# Nanobody design against UPF0102 protein CZ674_05215

## Starting design and how it sits

The target was the UPF0102 protein CZ674_05215 from Actinomycetota, and the binder was a nanobody. Every structure and outcome here was computed by a prediction model; none was measured, and whether any design really binds is unknown. Both chains are numbered sequentially from their first residue, not by an antibody scheme.

Target sequence: MKDRAQTGRIGEDLAAEHLERQGYQIIDRNWRCSLGELDIVAFAGGLTVAVEVKTRRSARFGPPLEAITEEKLARLRLLAVEWMRAHDRRGRIRLDAIGIELKPEGRARIQHVEAMS

Starting binder sequence: QVQLVESGGGLVQAGGSLRLSCAASGRTFDFYAMGWFRQAPGKEREFVAVVTWRGYYKDYAHSVKGRFTISRDNAKNTVYLQMNSLKPEDTAVYYCAVYVYYIDSKEYDYWGQGTQVTVSS

Co-folded model of the target and the binder:
Amino acid sequence: MKDRAQTGRIGEDLAAEHLERQGYQIIDRNWRCSLGELDIVAFAGGLTVAVEVKTRRSARFGPPLEAITEEKLARLRLLAVEWMRAHDRRGRIRLDAIGIELKPEGRARIQHVEAMS
Amino acid sequence: QVQLVESGGGLVQAGGSLRLSCAASGRTFDFYAMGWFRQAPGKEREFVAVVTWRGYYKDYAHSVKGRFTISRDNAKNTVYLQMNSLKPEDTAVYYCAVYVYYIDSKEYDYWGQGTQVTVSS
């Protein structure tokens, strides 16, 4: 239904707000290249962080981060390197994931996993 | 200190409209949700509507969807509830609330004193 696309947009916005609350600076969102798309790129304390966001409205499908496969993770690494090159950035880039579960009354559960293996 | 000042309640005939306002002061409320809850006599307080800090997400109780609209003006630290097509079942004390929307937060919720809405048939 139309709510799936809106759910994803809500989740990315909440993830960006979570990062801002934690002191990150949002540098880029929904950046695209021939290799695919990065959801959020953020900066904190000299470190650039690429963030993958997964959003769900219920626990029926398990934890949000369960959907990140080894194949997806490998592609995210390539996208992160390409993002750094395209923006003339140097230094390390860290890959993070944020899982968002939307709850009633406008509440959310947020799971932030830093430095995905 | 933090103050939540509600206004706009009153008596209205069924089918009518009211607009509630709640002005928050005493600190910044960046990253806070603002919303409305209501309590009818002899019933538990129930959720009505909420809007997140930048307005990206709004949520409504099923009983008010399509009739009520929430909005906020961050420059005035004010949340509004436009209530249309009012029914006698909407009769309640309406409470303004300001809270952090993620469920494991340790920040305190702020509540107004309530404003009475009475819908006559």

In the modelled complex, the binder sat against a target helix (around Ile10 to Gln22) and nearby strands (around Glu101 to Ile110). Binder Phe31 in CDR1 rested on target Glu20 and Arg21. In CDR2, Arg54 formed a salt bridge with target Glu20, while Tyr56 and Tyr57 lay near the start of the helix. CDR3 ran along the strands, and framework residues Phe37 and Phe47 touched target Glu105.

Each trial below altered the incumbent, meaning the best design up to that point.

## Three loops across helix and strands

Trial 1 combined Thr52Ala in CDR2 with Tyr99His in CDR3. If the binder took on this pair, its engagement with the target would likely be badly impaired, so the incumbent stayed. Thr52 had made only slight contact with target Leu14. Tyr99 had done more: its side chain hydrogen-bonded to the backbone of target Glu105 and lay against Arg107. The variant gave no reliable pose. Histidine's smaller ring may have covered Arg107 less well, but the two substitutions were not separated.

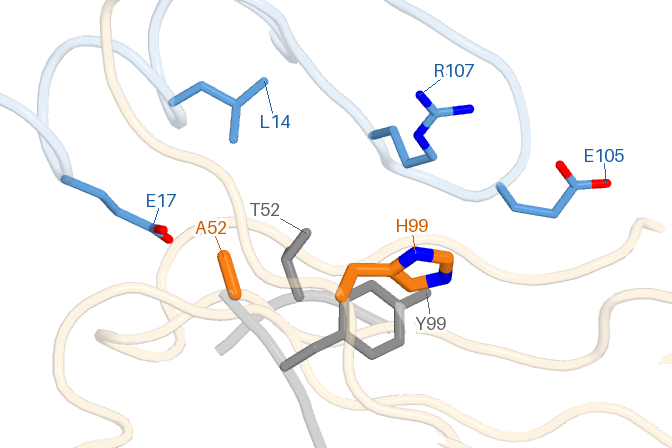
Close-up of Tyr99His and Thr52Ala, with the old side chains in gray, the new ones in orange, and target residues Leu14, Glu17, Glu105 and Arg107 in blue. The close-ups each come from a single predicted structure, whose polar contacts are dashed; the discussion ignores those that don't recur across predictions.

Trial 2 brought together Phe31His and Tyr32Arg in CDR1 and Val100Trp in CDR3. For this set, the model expected binding to fall, and the incumbent was kept. Phe31 had rested on target Glu20 and Arg21, Val100 had lightly touched Arg21 and Arg107, and Tyr32 had no lasting contact. No trustworthy new contacts could be read. Swapping greasy phenylalanine for more polar histidine may have contributed.

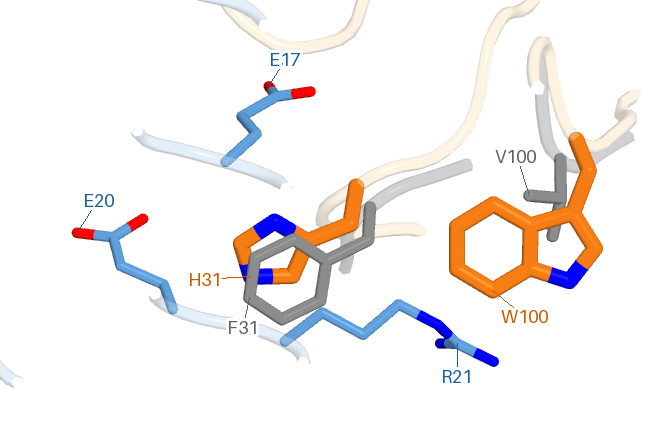
Close-up of Phe31His and Val100Trp near target residues Glu17, Glu20 and Arg21.

Trial 3 paired Tyr32Phe in CDR1 with Ser105Gly in CDR3. The variant's predicted binding to the target fell far below the incumbent's, and neither substitution was kept. Neither original residue had held a lasting contact with the target, and the variant's placement was too uncertain to interpret. The contacts therefore did not explain the drop.

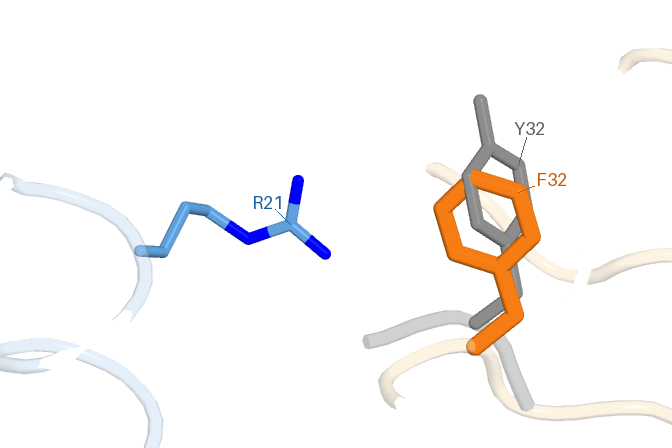
Close-up of Tyr32Phe, with the variant laid onto the earlier design's pose, near target Arg21.

Trial 4 joined Arg54Leu in CDR2 to Tyr99Gly and Val100Leu in CDR3. If the binder took on these three, its engagement with the target would likely be severely impaired, and the incumbent remained in place. Arg54 had paired its positive charge with target Glu20, and uncharged leucine could not. Glycine also removed the Tyr99 side chain that had bonded to the backbone of Glu105. Either loss could have mattered; with no dependable pose, their shares stayed unknown.

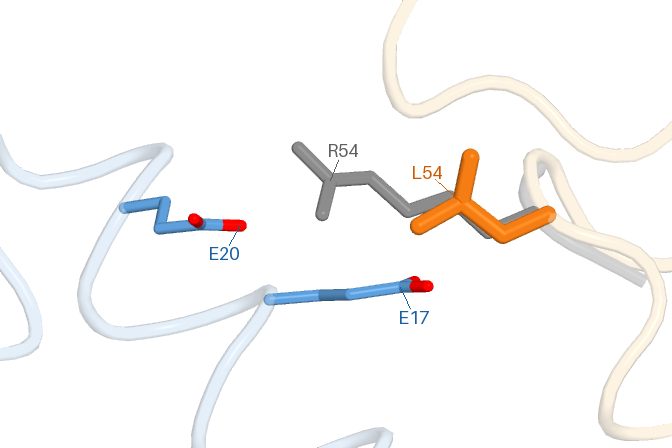
Close-up of Arg54Leu, with the variant laid onto the earlier design's pose, near target residues Glu17 and Glu20.

Trial 5 combined Ala33Gly in CDR1 with Ile103Tyr in CDR3. For this pair, the model expected binding to rise by a large margin, and both substitutions were carried forward. Position 33 touched nothing on the target before or after. Ile103 had lain against target Lys103, Arg107, Ala108 and Arg109 and shared a backbone hydrogen bond with Ala108; Tyr103 kept only slight contact with Ala108. Elsewhere, binder Tyr57 gained contact with target Leu102 and a side-chain hydrogen bond to the backbone of Lys103, but Tyr99 lost its bond to Glu105. These mixed changes did not clearly explain so large a gain.

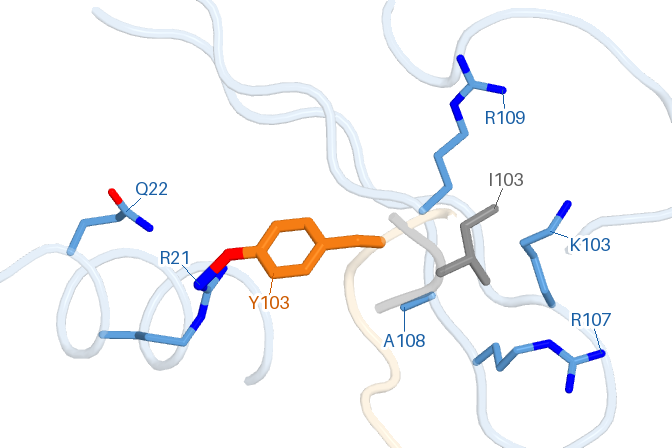
Close-up of Ile103Tyr near target residues Arg21, Gln22, Lys103, Arg107, Ala108 and Arg109.

## CDR1 and CDR2 beside the helix

Trial 6 set Tyr32Phe in CDR1 alongside Tyr56Arg in CDR2. The variant's predicted binding to the target was far weaker than the incumbent's, and neither substitution was adopted. Tyr56 had lain against target Asp13, Leu14 and Glu17. Arginine's positive charge should suit the two acids, so the contacts offered no ready reason for the drop, and the model found no settled pose.

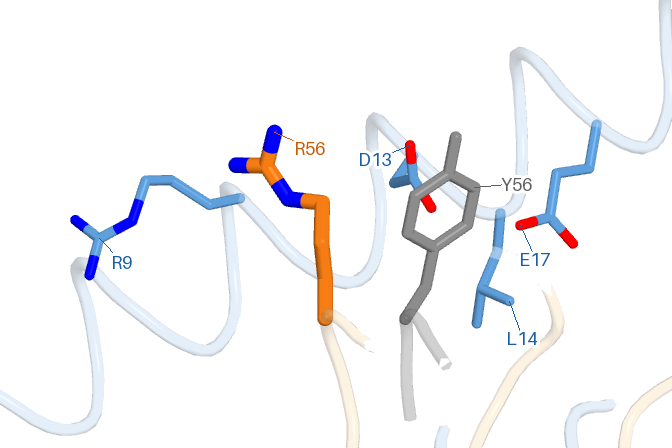
Close-up of Tyr56Arg near target residues Arg9, Asp13, Leu14 and Glu17.

Trial 7 combined Arg54Gly and Gly55Ala in CDR2 with Ser105Gly in CDR3. If the binder took on this set, its engagement with the target would likely be greatly impaired, leaving the incumbent unchanged. Arg54 had again formed the salt bridge with target Glu20, while Gly55 and Ser105 had no lasting contacts. Glycine has no side chain to replace that charge pairing, a plausible cause, though the pose was unclear and the substitutions came together.

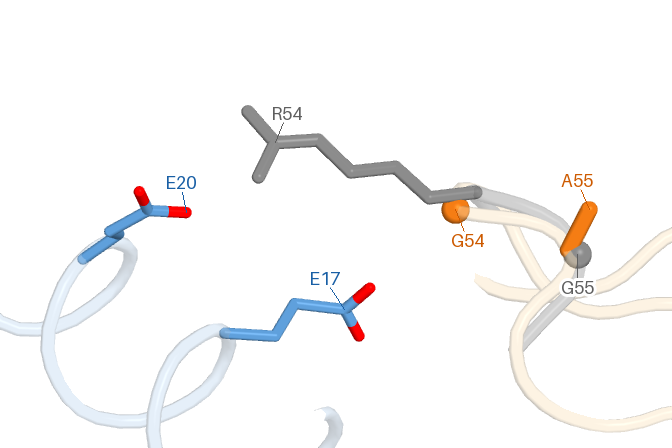
Close-up of Arg54Gly and Gly55Ala, with the variant laid onto the earlier design's pose, near target residues Glu17 and Glu20.

Trial 8 brought together Phe29Asp in CDR1, Tyr56Arg in CDR2 and Ser105Gly in CDR3. For this set, the model expected binding to fall steeply, and the incumbent was retained. Here the new contacts were visible: Arg56 touched target Asp13, Ala16 and Glu17 and formed a salt bridge with Glu20, though it also sat near like-charged Arg29. The backbone of Asp29 bonded to target Arg21. The binder shifted, however, and Phe31 lost its contacts with target Glu17 and Arg21. That lost surface may have outweighed the new charge pairing.

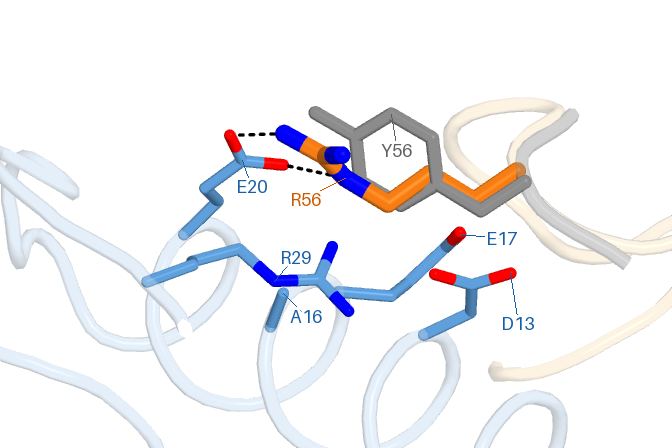
Close-up of Tyr56Arg, with the old binder laid onto the new pose, near target residues Asp13, Ala16, Glu17, Glu20 and Arg29.

Trial 9 joined Tyr32Phe in CDR1 to Thr52Ser and Tyr56Arg in CDR2. The variant's predicted binding to the target was better than the incumbent's, and all three substitutions were carried forward. Thr52 had only grazed target Gly106, whereas the Ser52 side chain hydrogen-bonded to Glu17. Arg56 lay against Asp13 and Glu17 and paired with Glu20, despite having Arg29 nearby. As the binder shifted, Phe31 also reached target His18 and Ile110. Thr52Ser was the only difference from trial 6, so in this setting it turned a large predicted loss into a gain. Its small, polar side chain may have let the loop settle beside Glu17.

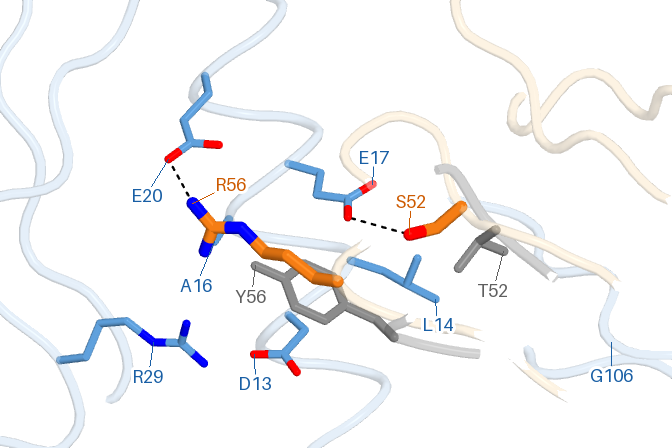
Close-up of Tyr56Arg and Thr52Ser near target residues Asp13, Leu14, Ala16, Glu17, Glu20, Arg29 and Gly106.

## Where the loops bridge helix and strands

Trial 10 paired Phe31His in CDR1 with Asp104Asn in CDR3. If the binder took on both, its engagement with the target would likely be strongly impaired, and the incumbent held its place. Phe31 had touched target Glu17, His18, Arg21 and Ile110; His31 instead met Glu20 and Arg21. Asp104 had formed salt bridges with target Lys103 and Arg109, but Asn104 made no lasting contact. Asparagine's lack of charge probably cost that pairing, although the whole binder also shifted.

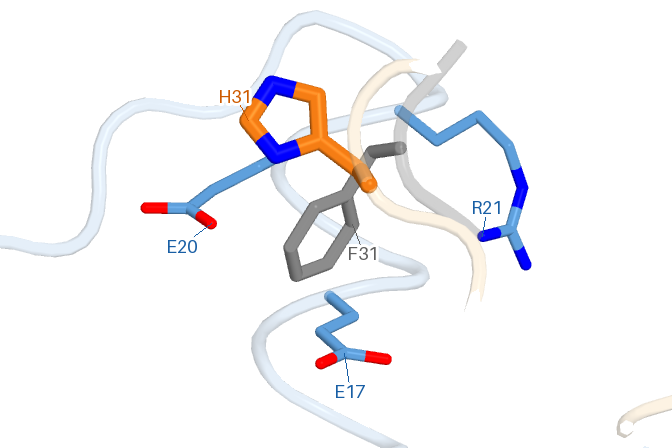
Close-up of Phe31His, with the old binder laid onto the new pose, near target residues Glu17, Glu20 and Arg21.

Trial 11 combined Thr28Ile in CDR1, Arg54Lys in CDR2 and Tyr101Asp in CDR3. For this set, the model expected binding to fall sharply, and none of it was kept. Tyr101 had lain against target Leu14, Ala108 and Ile110 and shared a backbone hydrogen bond with Ile110; Asp101 lost all of this. Lys54 kept its contact with Glu17 but not the salt bridge with Glu20, while position 28 touched nothing either way. A charged aspartate was probably a poor match for the nonpolar surface Tyr101 had covered.

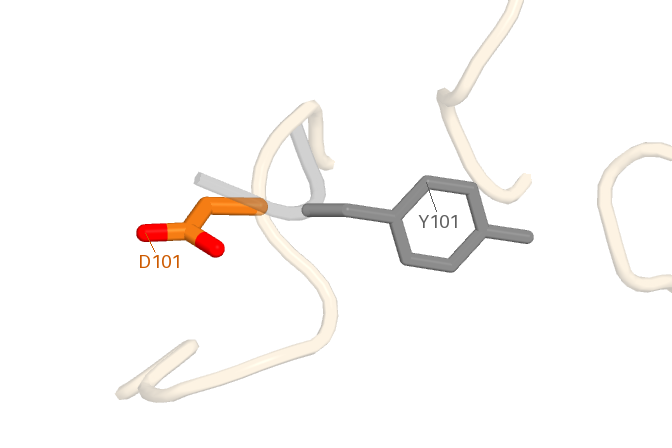
Close-up of Tyr101Asp, with the old binder laid onto the new pose and no target residue close enough to be drawn.

Trial 12 set Arg56Lys and Tyr57Lys in CDR2 alongside Tyr101Glu in CDR3. The variant's predicted binding to the target dropped far below the incumbent's, which stayed as it was. Arg56 had contacted target Asp13, Glu17 and Glu20, Tyr57 had covered Ile10, and Tyr101 had lain on Leu14, Ala108 and Ile110. Two charged residues replaced aromatic rings beside nonpolar neighbors, a likely mismatch. No usable pose emerged to show which substitution mattered most.

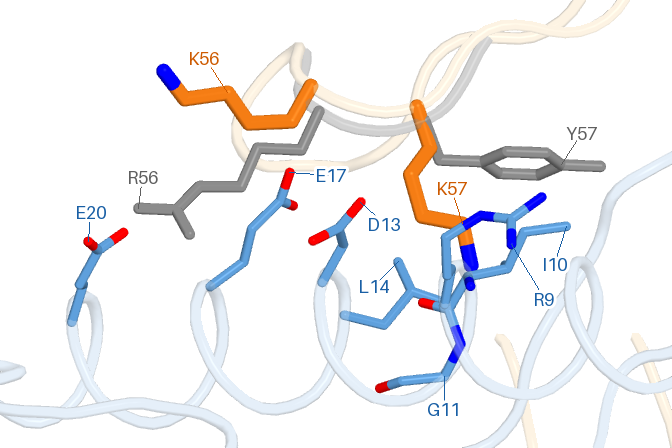
Close-up of Arg56Lys and Tyr57Lys, with the variant laid onto the earlier design's pose, near target residues Arg9, Ile10, Gly11, Asp13, Leu14, Glu17 and Glu20.

Trial 13 brought together Phe31Glu in CDR1, Gly55Arg in CDR2 and Ser105Ile in CDR3. If the binder took on these three, its engagement with the target would likely be heavily impaired, so the incumbent was kept. Phe31 had spanned target Glu17, His18, Arg21 and Ile110. The backbone of Gly55 had bonded to Glu17, and that of Ser105 to Lys103 and Arg107. A negative side chain at position 31 may have been unwelcome beside Glu17, but the variant's pose was too uncertain to confirm it.

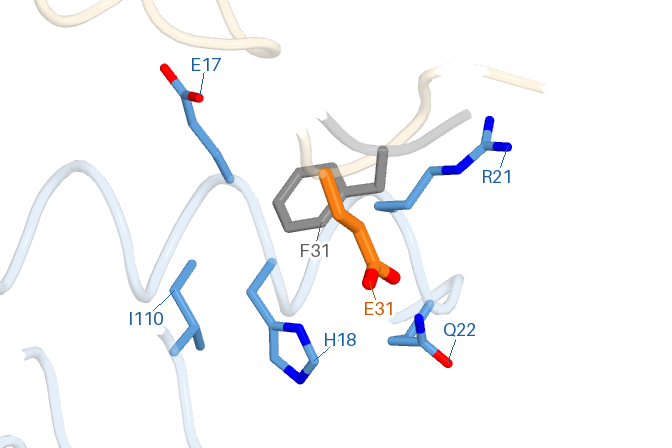
Close-up of Phe31Glu, with the variant laid onto the earlier design's pose, near target residues Glu17, His18, Arg21, Gln22 and Ile110.

## CDR3 along the strands

Trial 14 combined Tyr102Leu with Tyr108Phe, both in CDR3. For this pair, the model expected binding to fall by a large margin, and the incumbent was unchanged. The Tyr102 side chain had hydrogen-bonded to target His18 and Gln22, and that of Tyr108 to the backbone of Glu105. Neither leucine nor phenylalanine has a hydroxyl group to make such bonds, which may explain the loss.

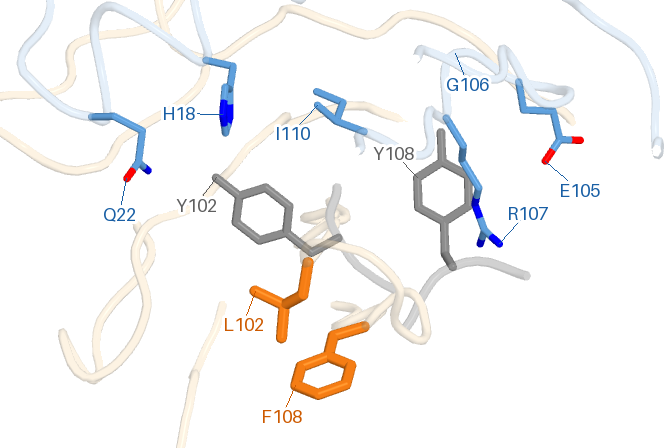
Close-up of Tyr102Leu and Tyr108Phe near target residues His18, Gln22, Glu105, Gly106, Arg107 and Ile110.

Trial 15 paired Tyr103Gly with Tyr108Met, again in CDR3. The variant's predicted binding to the target was far poorer than the incumbent's, and neither substitution was retained. Tyr103 had made only slight contact with target Lys103 and Arg109, whereas Tyr108 had lain against Glu105 and Arg107 as well as bonding to the Glu105 backbone. Methionine could offer bulk but not the hydroxyl, a possible reason for the drop.

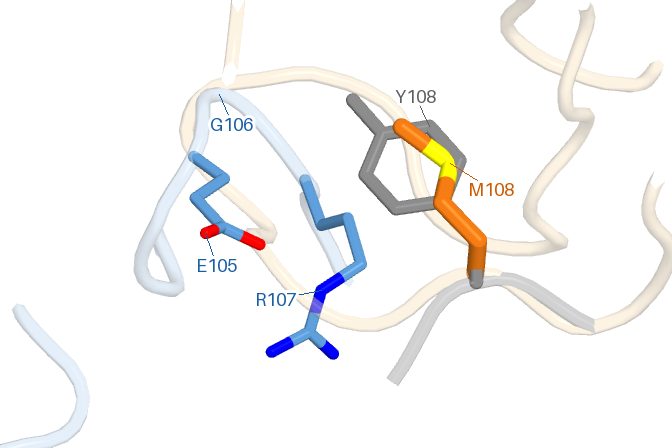
Close-up of Tyr108Met, with the variant laid onto the earlier design's pose, near target residues Glu105, Gly106 and Arg107.

Trial 16 joined Tyr99Ile to Asp104Thr, also in CDR3. If the binder took on both, its engagement with the target would likely be profoundly impaired, and the incumbent stood. The Tyr99 side chain now bonded to the backbone of target Gly106 and lay against Arg107 and Ala108. Asp104 paired with Lys103 and Arg109, despite having Glu101 nearby. Isoleucine could not make the side-chain hydrogen bond, nor threonine the salt bridges; either loss may have contributed.

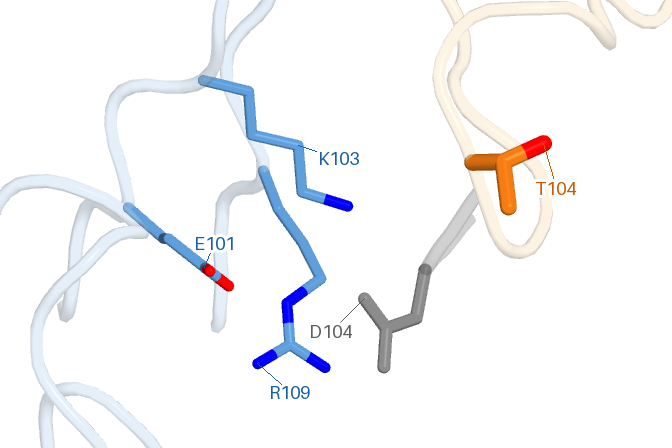
Close-up of Asp104Thr, with the variant laid onto the earlier design's pose, near target residues Glu101, Lys103 and Arg109.

## CDR2 and CDR3 side by side

Trial 17 combined Gly55Ser and Tyr57Glu in CDR2 with Tyr101Gln in CDR3. For this set, the model expected binding to fall greatly, leaving the incumbent in place. Tyr57 had covered target Ile10, and Tyr101 had touched Leu14, Ala108 and Ile110. Glutamate and glutamine are more polar and lack an aromatic ring, so they probably suited these nonpolar neighbors less well. No firm pose was available to separate their effects.

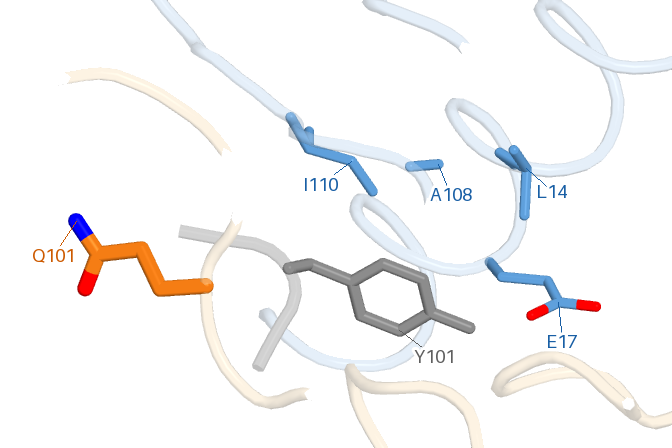
Close-up of Tyr101Gln, with the variant laid onto the earlier design's pose, near target residues Leu14, Glu17, Ala108 and Ile110.

Trial 18 set Trp53Arg and Arg54Lys in CDR2 alongside Asp104Arg in CDR3. The variant's predicted binding to the target fell well short of the incumbent's, and all three substitutions were dropped. Trp53 had lain against target Glu17 and Arg21, and Arg54 had paired with Glu20. Asp104Arg reversed the charge facing target Lys103 and Arg109, so repulsion probably replaced attraction there, though the other two substitutions could also have contributed.

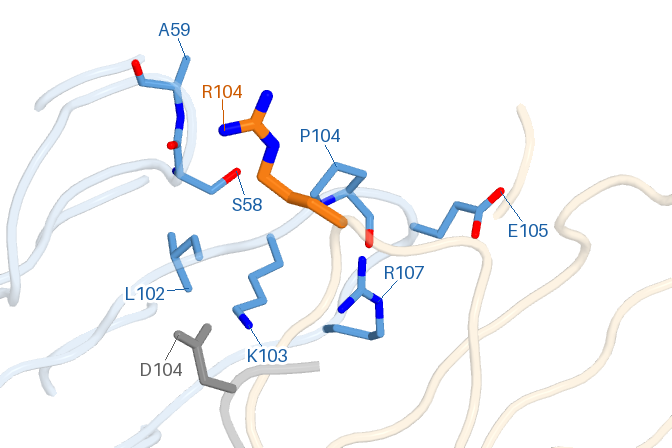
Close-up of Asp104Arg, with the variant laid onto the earlier design's pose, near target residues Ser58, Ala59, Leu102, Lys103, Pro104, Glu105 and Arg107.

Trial 19 brought together Tyr57Ile in CDR2 with Tyr101Ile and Tyr103Phe in CDR3. If the binder took on this set, its engagement with the target would likely be very much impaired, and the incumbent was not replaced. Isoleucine kept positions 57 and 101 nonpolar but removed the rings that had covered Ile10, Leu14, Ala108 and Ile110. Greasiness alone may therefore not have been enough, though the model reached no clear pose.

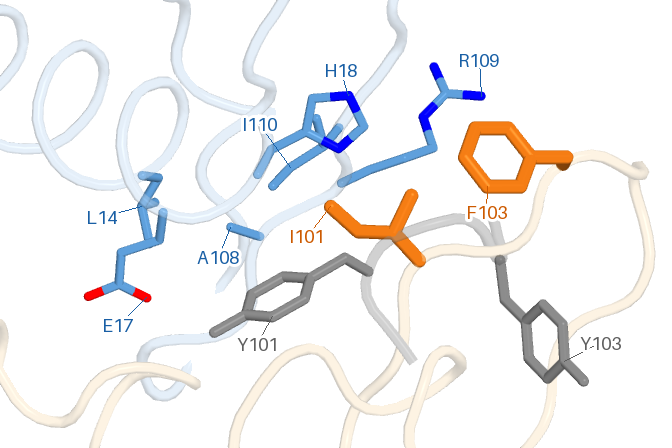
Close-up of Tyr101Ile and Tyr103Phe, with the variant laid onto the earlier design's pose, near target residues Leu14, Glu17, His18, Ala108, Arg109 and Ile110.

## Final design

The overall best was the design from trial 9, predicted to bind far better than the starting design. It carried Tyr32Phe, Ala33Gly, Thr52Ser, Tyr56Arg and Ile103Tyr.

Final binder sequence: QVQLVESGGGLVQAGGSLRLSCAASGRTFDFFGMGWFRQAPGKEREFVAVVSWRGRYKDYAHSVKGRFTISRDNAKNTVYLQMNSLKPEDTAVYYCAVYVYYYDSKEYDYWGQGTQVTVSS

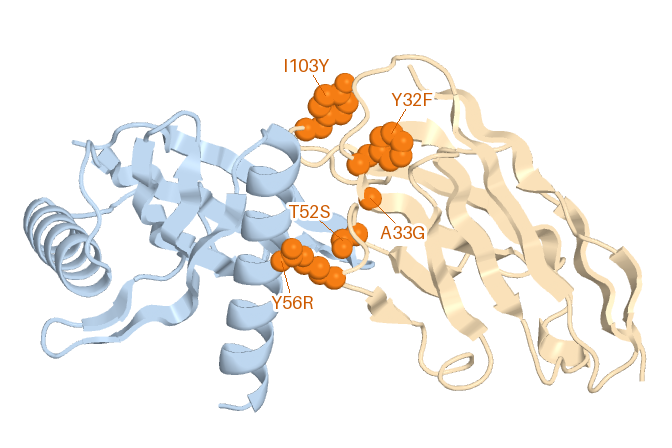
The whole final complex, with the target in pale blue, the binder in pale orange, and the side chains that differ from the start shown as orange spheres.

## What this target wants from a binder

The predictions favored a positive CDR2 facing the acidic side of the target helix. Arg54 paired with Glu20, and every set that replaced it, even with lysine, fared far worse. Arg56 also met Asp13, Glu17 and Glu20, but it helped only in the company of Ser52. That serine had the clearest individual support, and only in that setting.

Aromatic residues were favored where the loops bridged helix and strands. Phe31, Tyr57 and Tyr101 covered largely different patches, and sets placing polar or charged residues there did worse, as did the one placing isoleucine at both 57 and 101. Along the strands, the predictions favored keeping Tyr99, Tyr102 and Tyr108, whose side chains combined surface contact with hydrogen bonds.

Asp104 suited the basic pair Lys103 and Arg109; neutral or positive replacements were best avoided. Ser105 was also best left alone, since sets with glycine or isoleucine there all fell, although the contacts did not always show why. Tyr103 arrived with Gly33 in a large predicted gain, but neither can be credited alone.

Most losing substitutions were tested in groups, so these preferences are guides for single-substitution tests, not settled rules.